# Fitting an antibody to an acidic loop on a DOMON-like protein

A surface that mixes carboxylates with aromatic rings poses a double problem. A binder must bury the nonpolar faces while giving nearby charges partners that compensate for displaced water. The DOMON-like domain-containing protein offers such a surface, mostly on loops, and the binder here is an antibody Fv.

Target sequence: MASYELSAFDRFHAVSVVGAIEQQAPHTLNVGFWIRDPNQLIVWPQEVAAHPRQDFLWEETCFEIFVGVHDEDYYREINLSPSQAWQSYQFEEYRYPESMPPLAAYDIELNHLKRTHYGLNVSLDLGQFMQQHRLKWANLYLGLTAVLKTKEGMQYYAMQHSGKSADFHNKRDWLHQF

Starting Fv: VH: DVQLQESGPSLVKPSQTLSLTCSVTGDSVTSHTWSWIRKFPGNRLEYMGYVSIRGKARYNPSLKSRISITRDTSKNQYYLDLNSVTTEDTATYYCANDWRDYWGQGTLVTVSA VL: DIVLTQSPATLSVTPGNSVSLSCRASQSVHNYLHWYQQKSHESPRLLIKFASTRVSGIPSRFSGSGSGTDFTLSINSVETEDFGMYFCQQIGSFPPTFGGGTKLEIK

This is the structural model for those sequences.
């Protein structure tokens, strides 16, 4: 298990976010997000029944996982809402195709998504994605991000912000190696 | 308001390189993925490829290594080069943004001896 | 490449009548299919995106339906300005591909 403190793009320090990553053989990815919000600034979306796929989750508080492939341009983005909605998107290279909403990925499945007292836990099945592309864990790298809707505005958290604007699709900022 | 305008020769001889320019106005060539699409006689459309927001190109495999798509950010233009043309490359060539909200008017290129 | 088969190749219709145009994909494209209209001497015009979402400014007589491999463009009460070519396009797998088109002409 590896953990990362996420930082806001703006100089916003009122909320801390930690993400932890664990691989589980053969193709299971477990991620936990832990939030410290002592002033209760985060606006949490209302919980829904079951785990529907839903677009535009980033318009509210949303946790995201980026799955990159070493030496390849394609990647997957997984959006996870505290509401229990989720979505997976496929990209063939940096923000391509530009469709809005992005094209859904059907080669990543949700095992479970659980809202906790301090955050969110998720388990993802990467089996179809990894098998179709003949990938092992060593071929992958991971980015963790969060969009936090706060009473003071939207805040964009990531492992790293290397660009001049908040851009979660910058592969340089996806720091986790397997 | 985004506008796209194709320019280049209307006649190219076999074995030569077809070179076209797309001039973009109303937006930056770095703001979107930009594509080339052609329409053959008989109304068959073919997606040729794109140049991405970051300047990388990707091509339809059917064109093999004959195709090059590039851009010039200072001129706000992007380009198509198709080498080793044959009469089968006779078509109307369009520039378009990715997923085709905006199209140029098209330019007919005839490949003939 | 994903092959899109449009039928019929030509459809003759009297203005005021309704028509349906078919597009079939060689494998599932989910809802990642667009419909275009192209009139003589004009560029293609996007009518329907994502199988069923009408683009802003497109008349309500145009509608799209279907998912997976079978898709339909419907035009209720065809008007004289609707005559021309209609193409479907898939965007679910690179390269994007187009159908062979349906010509809508006056009967």
């Amino acid at each position: 298990m590896a953990s990362y403190e996420l930082s806001a793009f703006d100089r916003f320090h009122a909320v801390s976010v930690v993400g932890a990553i664990e691989q589980q053989a053969p193709h299971t990815l477990n991620v936990g997000f832990w939030i410290r919000d002592p002033n209760q600034l985060i606006v949490w979306p209302q919980e829904v029944a079951a785990h529907p796929r839903q677009d535009f989750l980033w318009e509210e508080t949303c946790f995201e996982i980026f799955v990159g492939v070493h030496d390849e341009d394609y990647y997957r983005e997984i959006n996870l809402s505290p509401s229990q909605a989720w979505q997976s998107y496929q990209f063939e290279e940096y923000r391509y195709p530009e469709s809005m909403p992005p094209l859904a990925a059907y080669d990543i499945e949700l095992n479970h998504l659980k809202r906790t007292h301090y955050g969110l836990n998720v388990s993802l099945d990467l089996g179809q994605f990894m098998q179709q592309h003949r990938l092992k864990w060593a071929n992958l790298y991971l980015g963790l991000t969060a969009v936090l809707k706060t009473k003071e505005g939207m805040q964009y958290y990531a492992m790293q912000h290397s660009g001049k604007s908040a851009d979660f699709h910058n592969k340089r900022d996806w720091l986790h190696q397997f | 308001d985004v506008q796209l305008q194709e320019s280049g020769p209307s006649l190219v001889k076999p074995s030569q390189t077809l070179s076209l320019t797309c001039s973009v106005t109303g937006d930056s060539v770095t703001s979107h993925t930009w594509s080339w699409i052609r329409k053959f006689p008989g109304n068959r459309l073919e997606y040729m490829g794109y140049v991405s927001i970051r300047g990388k190109a990707r091509y339809n495999p059917s064109l093999k290594s004959r195709i090059s798509i590039t851009r010039d950010t200072s001129k706000n233009q992007y380009y198509l080069d198709l080498n080793s043309v044959t009469t089968e490359d006779t078509a109307t060539y369009y520039c378009a943004n990715d997923w085709r909200d905006y199209w140029g008017q098209g330019t007919l290129v005839t490949v003939s001896a | 490449d994903i092959v899109l088969t449009q039928s019929p190749a030509t459809l003759s219709v009297t203005p005021g009548n309704s028509v349906s145009l078919s597009c079939r994909a060689s494998q599932s494209v989910h809802n990642y299919l667009h419909w275009y209209q192209q009139k003589s001497h004009e560029s293609p015009r996007l009518l329907i995106k994502f199988a069923s979402t009408r683009v802003s400014g497109i008349p309500s007589r145009f509608s799209g339906s279907g998912s997976g491999t079978d898709f339909t463009l419907s035009i209720n009460s065809v008007e004289t300005e609707d005559f021309g070519m209609y193409f479907c396009q898939q965007i679910g797998s690179f390269p994007p591909t187009f159908g062979g088109g349906t010509k809508l002409e006056i009967k």

Residues are numbered sequentially along each chain, not by an antibody convention. All structures are computed, and the effect of each substitution is inferred from those predictions rather than measured.

At the outset, heavy-chain residues hydrogen-bond to target E93 and E98, form salt bridges with D73 and E92, and lie against Y94 and Y96. The light chain covers target residues from S99 to Y106. Each mutant is made from, and compared with, the running best, initially this starting Fv.

## Heavy H32S/K56Q

This mutant is predicted to bind far worse and is discarded. Heavy H32, in CDR-H1, hydrogen-bonds to target E98, while heavy K56, in CDR-H2, pairs with target D73. Serine has less reach and glutamine lacks the charge, so either could be responsible. The mutant's placement is too uncertain to assign new contacts.

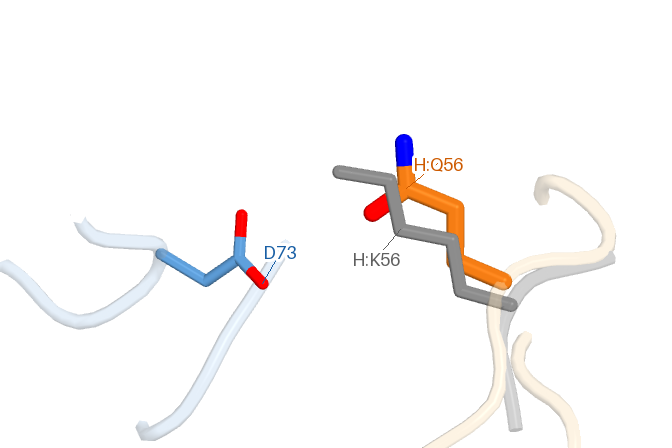
Heavy K56Q near target D73, with the old side chain in gray, the new one in orange and target residues in blue. These views use one predicted model apiece and draw its polar contacts as dashes; the text counts only contacts that most of the models share.

## Heavy S52N

The predicted effect is strongly negative, and the starting Fv stays. Heavy S52, in CDR-H2, hydrogen-bonds to target E93. Asparagine can also donate a hydrogen bond, but no reliable binding mode emerges for this mutant, leaving the loss unexplained.

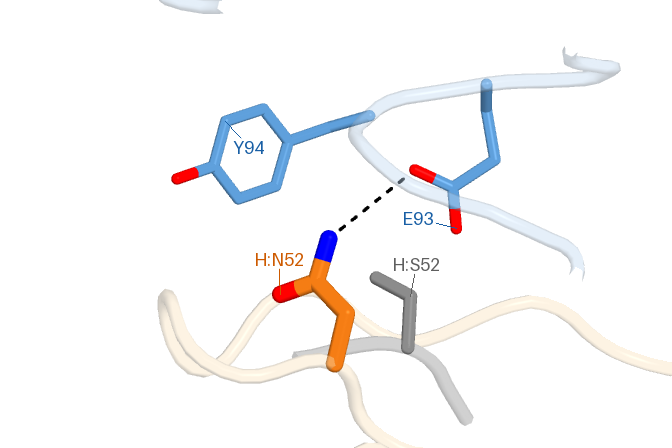
Heavy S52N beside target E93 and Y94.

## Heavy D101N and light F50S

Together these are predicted to be helpful, and the mutant becomes the running best. Heavy position 101, in CDR-H3, makes no persistent target contact with either side chain. Light F50, in CDR-L2, rests on target S99, M100 and P101, contacts that serine gives up.

Elsewhere, heavy N97 gains a hydrogen bond to target E98 and heavy W99 meets L103, while heavy D98 and light F94 loosen from target Y96. Removing a negative charge may suit this acidic surface, or removing a ring may let the loops resettle; the pair cannot separate these explanations.

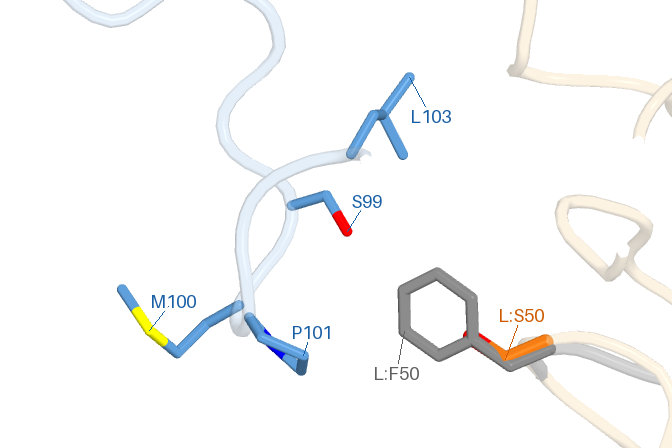
Light F50S with target S99, M100, P101 and L103.

## Heavy I53Y

This mutant underperforms in silico and is dropped. In the running best, heavy I53 of CDR-H2 only grazes target Y94. Tyrosine lies against Y94, R95 and E98, and further contacts appear at target M100 and L103. The contacts do not explain the result: a larger footprint need not be a better one.

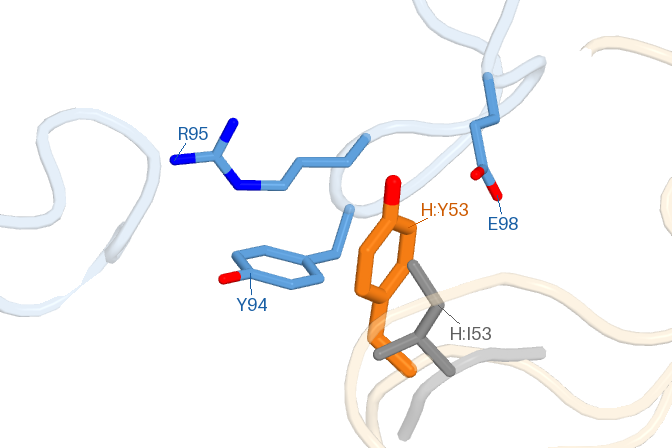
Heavy I53Y with target Y94, R95 and E98.

## Light F94T

The substitution is predicted to be harmless, but brings no clear gain and is not kept. Light F94, in CDR-L3, lightly contacts target E92 and Y96. Threonine fits against both and hydrogen-bonds to E92. Heavy S52 and R58 gain polar contacts, but heavy Y50 and W99 lose packing, so the changes may cancel.

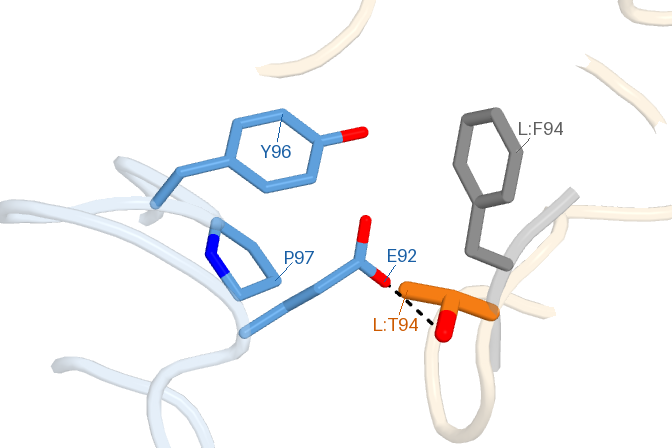
Light F94T with target E92, Y96 and P97.

## Heavy H32R/S52T

The pair is predicted to destabilize the complex greatly and is set aside. Heavy H32 hydrogen-bonds to target E98, and heavy S52 now only brushes E93. Arginine offers a complementary charge but is much longer than histidine, while threonine adds a branch near the backbone. Either might fit poorly, though the modelled complex is too doubtful to tell.

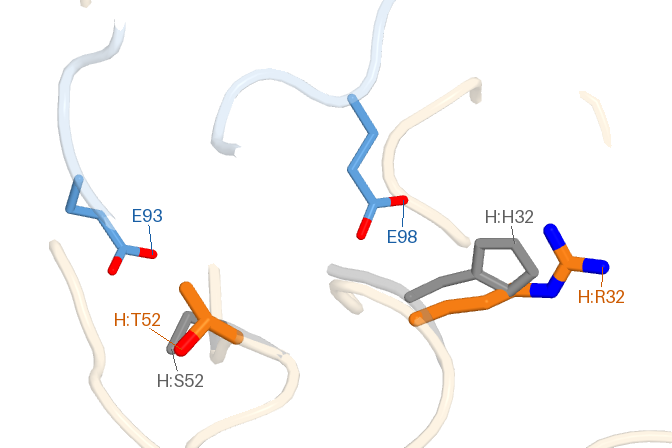
Heavy S52T and H32R with target E93 and E98.

## Heavy R100L and light Y32E

Predicted binding is much worse, so neither is retained. Heavy R100, in CDR-H3, makes slight contact with target E98. Light Y32, in CDR-L1, covers target L103 and hydrogen-bonds to the A104 backbone. The mutant has no dependable placement. Losing the ring is a plausible cause, as is making the Fv more negative opposite an acidic site.

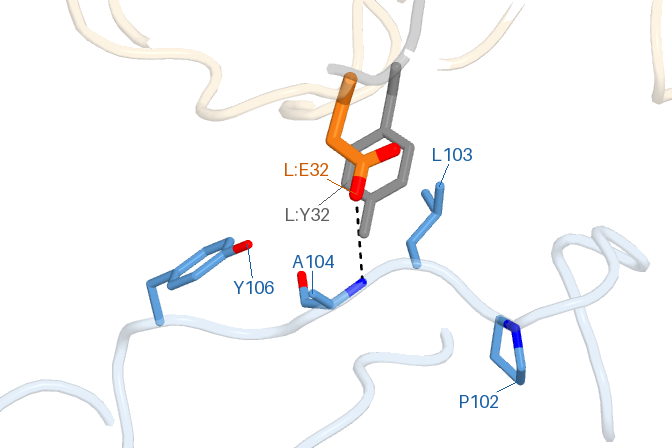
Light Y32E with target P102, L103, A104 and Y106.

## Heavy R54S and light S93D

This combination is predicted to be very harmful and is discarded. Heavy R54, in CDR-H2, lies along target Y94 and hydrogen-bonds to N170. Serine loses these contacts and bonds to E93 instead, as does heavy S52, while heavy Y50 lets go of that glutamate. In CDR-L3, light S93 skims target E92, but aspartate makes no lasting contact. Lost packing and charge repulsion may both contribute.

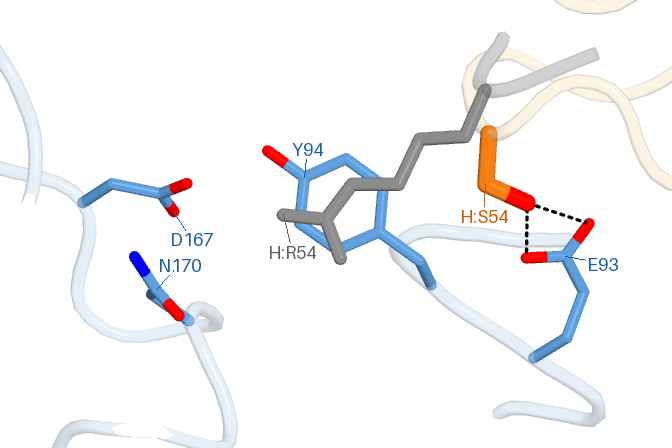
Heavy R54S with target E93, Y94, D167 and N170.

## Heavy S52N and light G92L

The mutant outperforms the running best in silico and replaces it. Heavy N52 hydrogen-bonds to target E93, which serine was only brushing. Light L92, in CDR-L3, keeps glycine's faint contacts with target E92 and L103 and extends to Q90. Heavy R54 gains a salt bridge to target D167 and light F94 settles onto Y96, although heavy W99 leaves L103.

Heavy S52N alone fared very poorly in the starting Fv. Its effect may therefore depend on light G92L or on the previously retained pair, and neither new substitution can take sole credit.

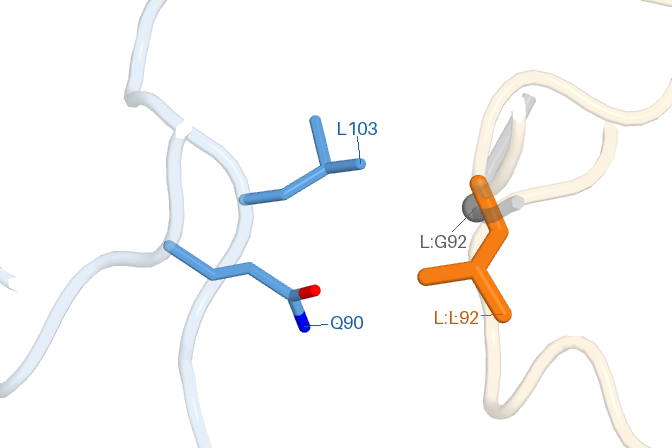
Light G92L with target Q90 and L103.

## Light F94R

Here the predicted effect is sharply negative, and phenylalanine stays. Light F94 packs against target Y96 and bonds to E92 through a backbone hydrogen bond. Arginine forms a salt bridge with E92 and both packs against and hydrogen-bonds to Y96. However, heavy R58 loses its own bridge to target E92, heavy R54 its bridge to D167, and heavy T33 a hydrogen bond to E98. Despite gains elsewhere, the new arginine appears to compete with an established partner.

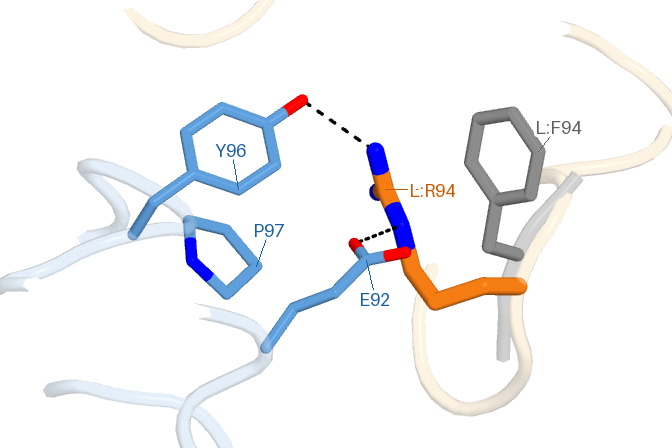
Light F94R with target E92, Y96 and P97, the old binder laid onto the new pose.

## Light S93T/F94S

This mutant is predicted to bind worse and is not kept. Light T93 skims target E92 as serine did. Light S94 adds a hydrogen bond to E92 but abandons Y96, and the salt bridges from heavy R58 to target E92 and heavy R100 to E98 disappear. Threonine at light 94 packed against Y96 and was tolerated, suggesting that serine is too small, though S93T may contribute.

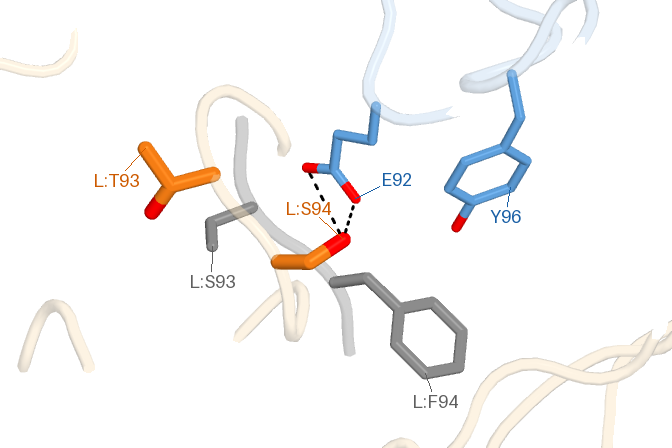
Light F94S and S93T with target E92 and Y96.

## Light N31K

Lysine is predicted to stabilize the complex and joins the running best. Neither side chain at this CDR-L1 position contacts the target consistently. Neighboring light Y32 gains packing against target Y106, and heavy K56 pairs with D73. The benefit seems indirect, perhaps through electrostatic attraction or a small loop adjustment.

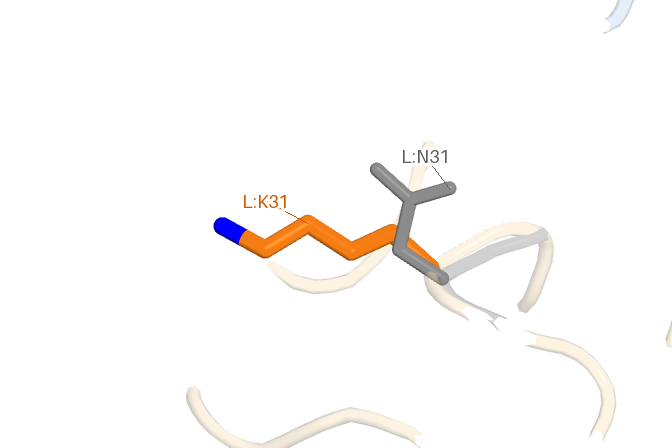
Light N31K, with no target residue close enough to be drawn.

## Heavy H32M and light L92Q

These substitutions are predicted to be harmful and are dropped. Heavy H32 both hydrogen-bonds to and rests against target E98, whereas methionine, lacking a side-chain donor, only grazes it. Light Q92 replaces leucine's faint contacts with a hydrogen bond to target Q90, while light Y32 slips off Y106. The new bond apparently does not repay the losses, but blame cannot be divided.

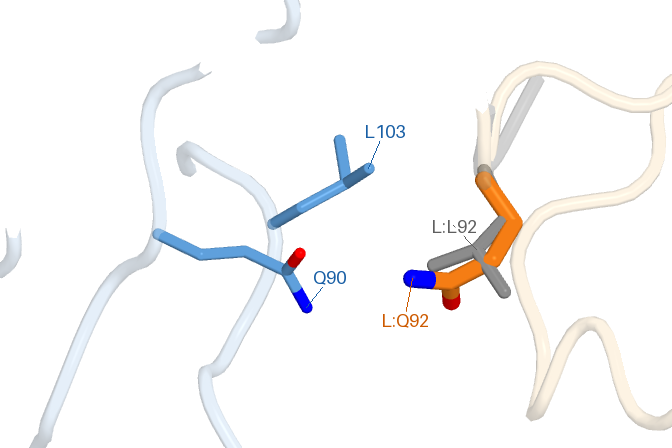
Light L92Q with target Q90 and L103.

## Light P96L

The mutant is predicted to bind better and becomes the running best. Proline and leucine at this CDR-L3 position both make only marginal contact with target Y96, so the contacts offer no explanation. Replacing proline may relax the loop backbone.

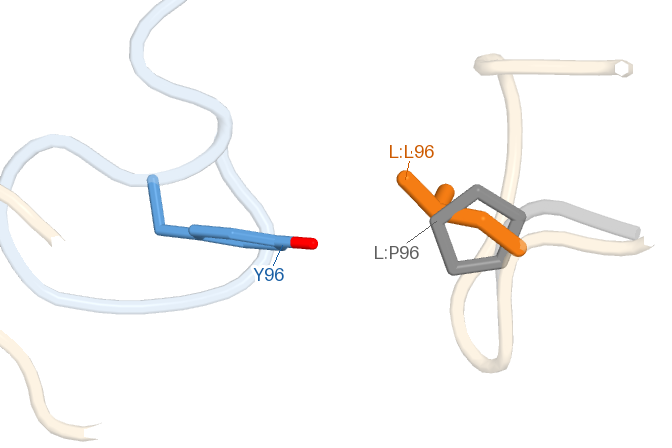
Light P96L beside target Y96.

## The resulting Fv

The best design overall carries heavy S52N/D101N and light N31K/F50S/G92L/P96L. It is predicted to bind far better than the starting Fv, and its interface is modelled with confidence.

Final sequence: VH: DVQLQESGPSLVKPSQTLSLTCSVTGDSVTSHTWSWIRKFPGNRLEYMGYVNIRGKARYNPSLKSRISITRDTSKNQYYLDLNSVTTEDTATYYCANDWRNYWGQGTLVTVSA VL: DIVLTQSPATLSVTPGNSVSLSCRASQSVHKYLHWYQQKSHESPRLLIKSASTRVSGIPSRFSGSGSGTDFTLSINSVETEDFGMYFCQQILSFPLTFGGGTKLEIK

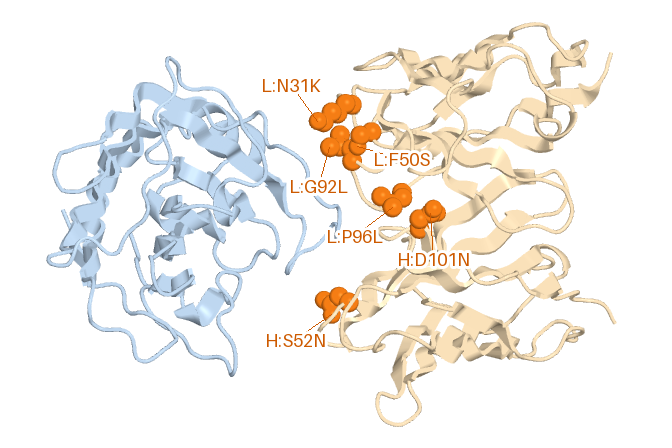
The final complex, with the target pale blue, the binder pale orange and side chains that differ from the start as orange spheres.

## What the target asks of a binder

The predictions favor hydrogen-bond donors and well-placed positive charges opposite the target's carboxylates. Heavy H32, T33 and R100 engage target E98, heavy Y50 and N52 engage E93, heavy R58 pairs with E92, and heavy R54 reaches D167 while lying on Y94.

The nonpolar surfaces are matched mainly by rings. Heavy Y50 and W99 and light F94 surround target Y96, with W99 extending along P97 to S99. Light H30 and Y32 cover target Y106, and Y32 also holds L103 and the A104 backbone. Light 50 does not need its ring in this setting, and indirect gains come from lysine at light 31 and leucine at light 96.

The predictions disfavor arginine at light 94 and tyrosine at heavy 53, despite their extra contacts. They also caution against replacing heavy H32 or exchanging basic residues for neutral ones while adding acidic ones, although that evidence comes only from combined substitutions. What they favor is a new contact that leaves the existing network intact.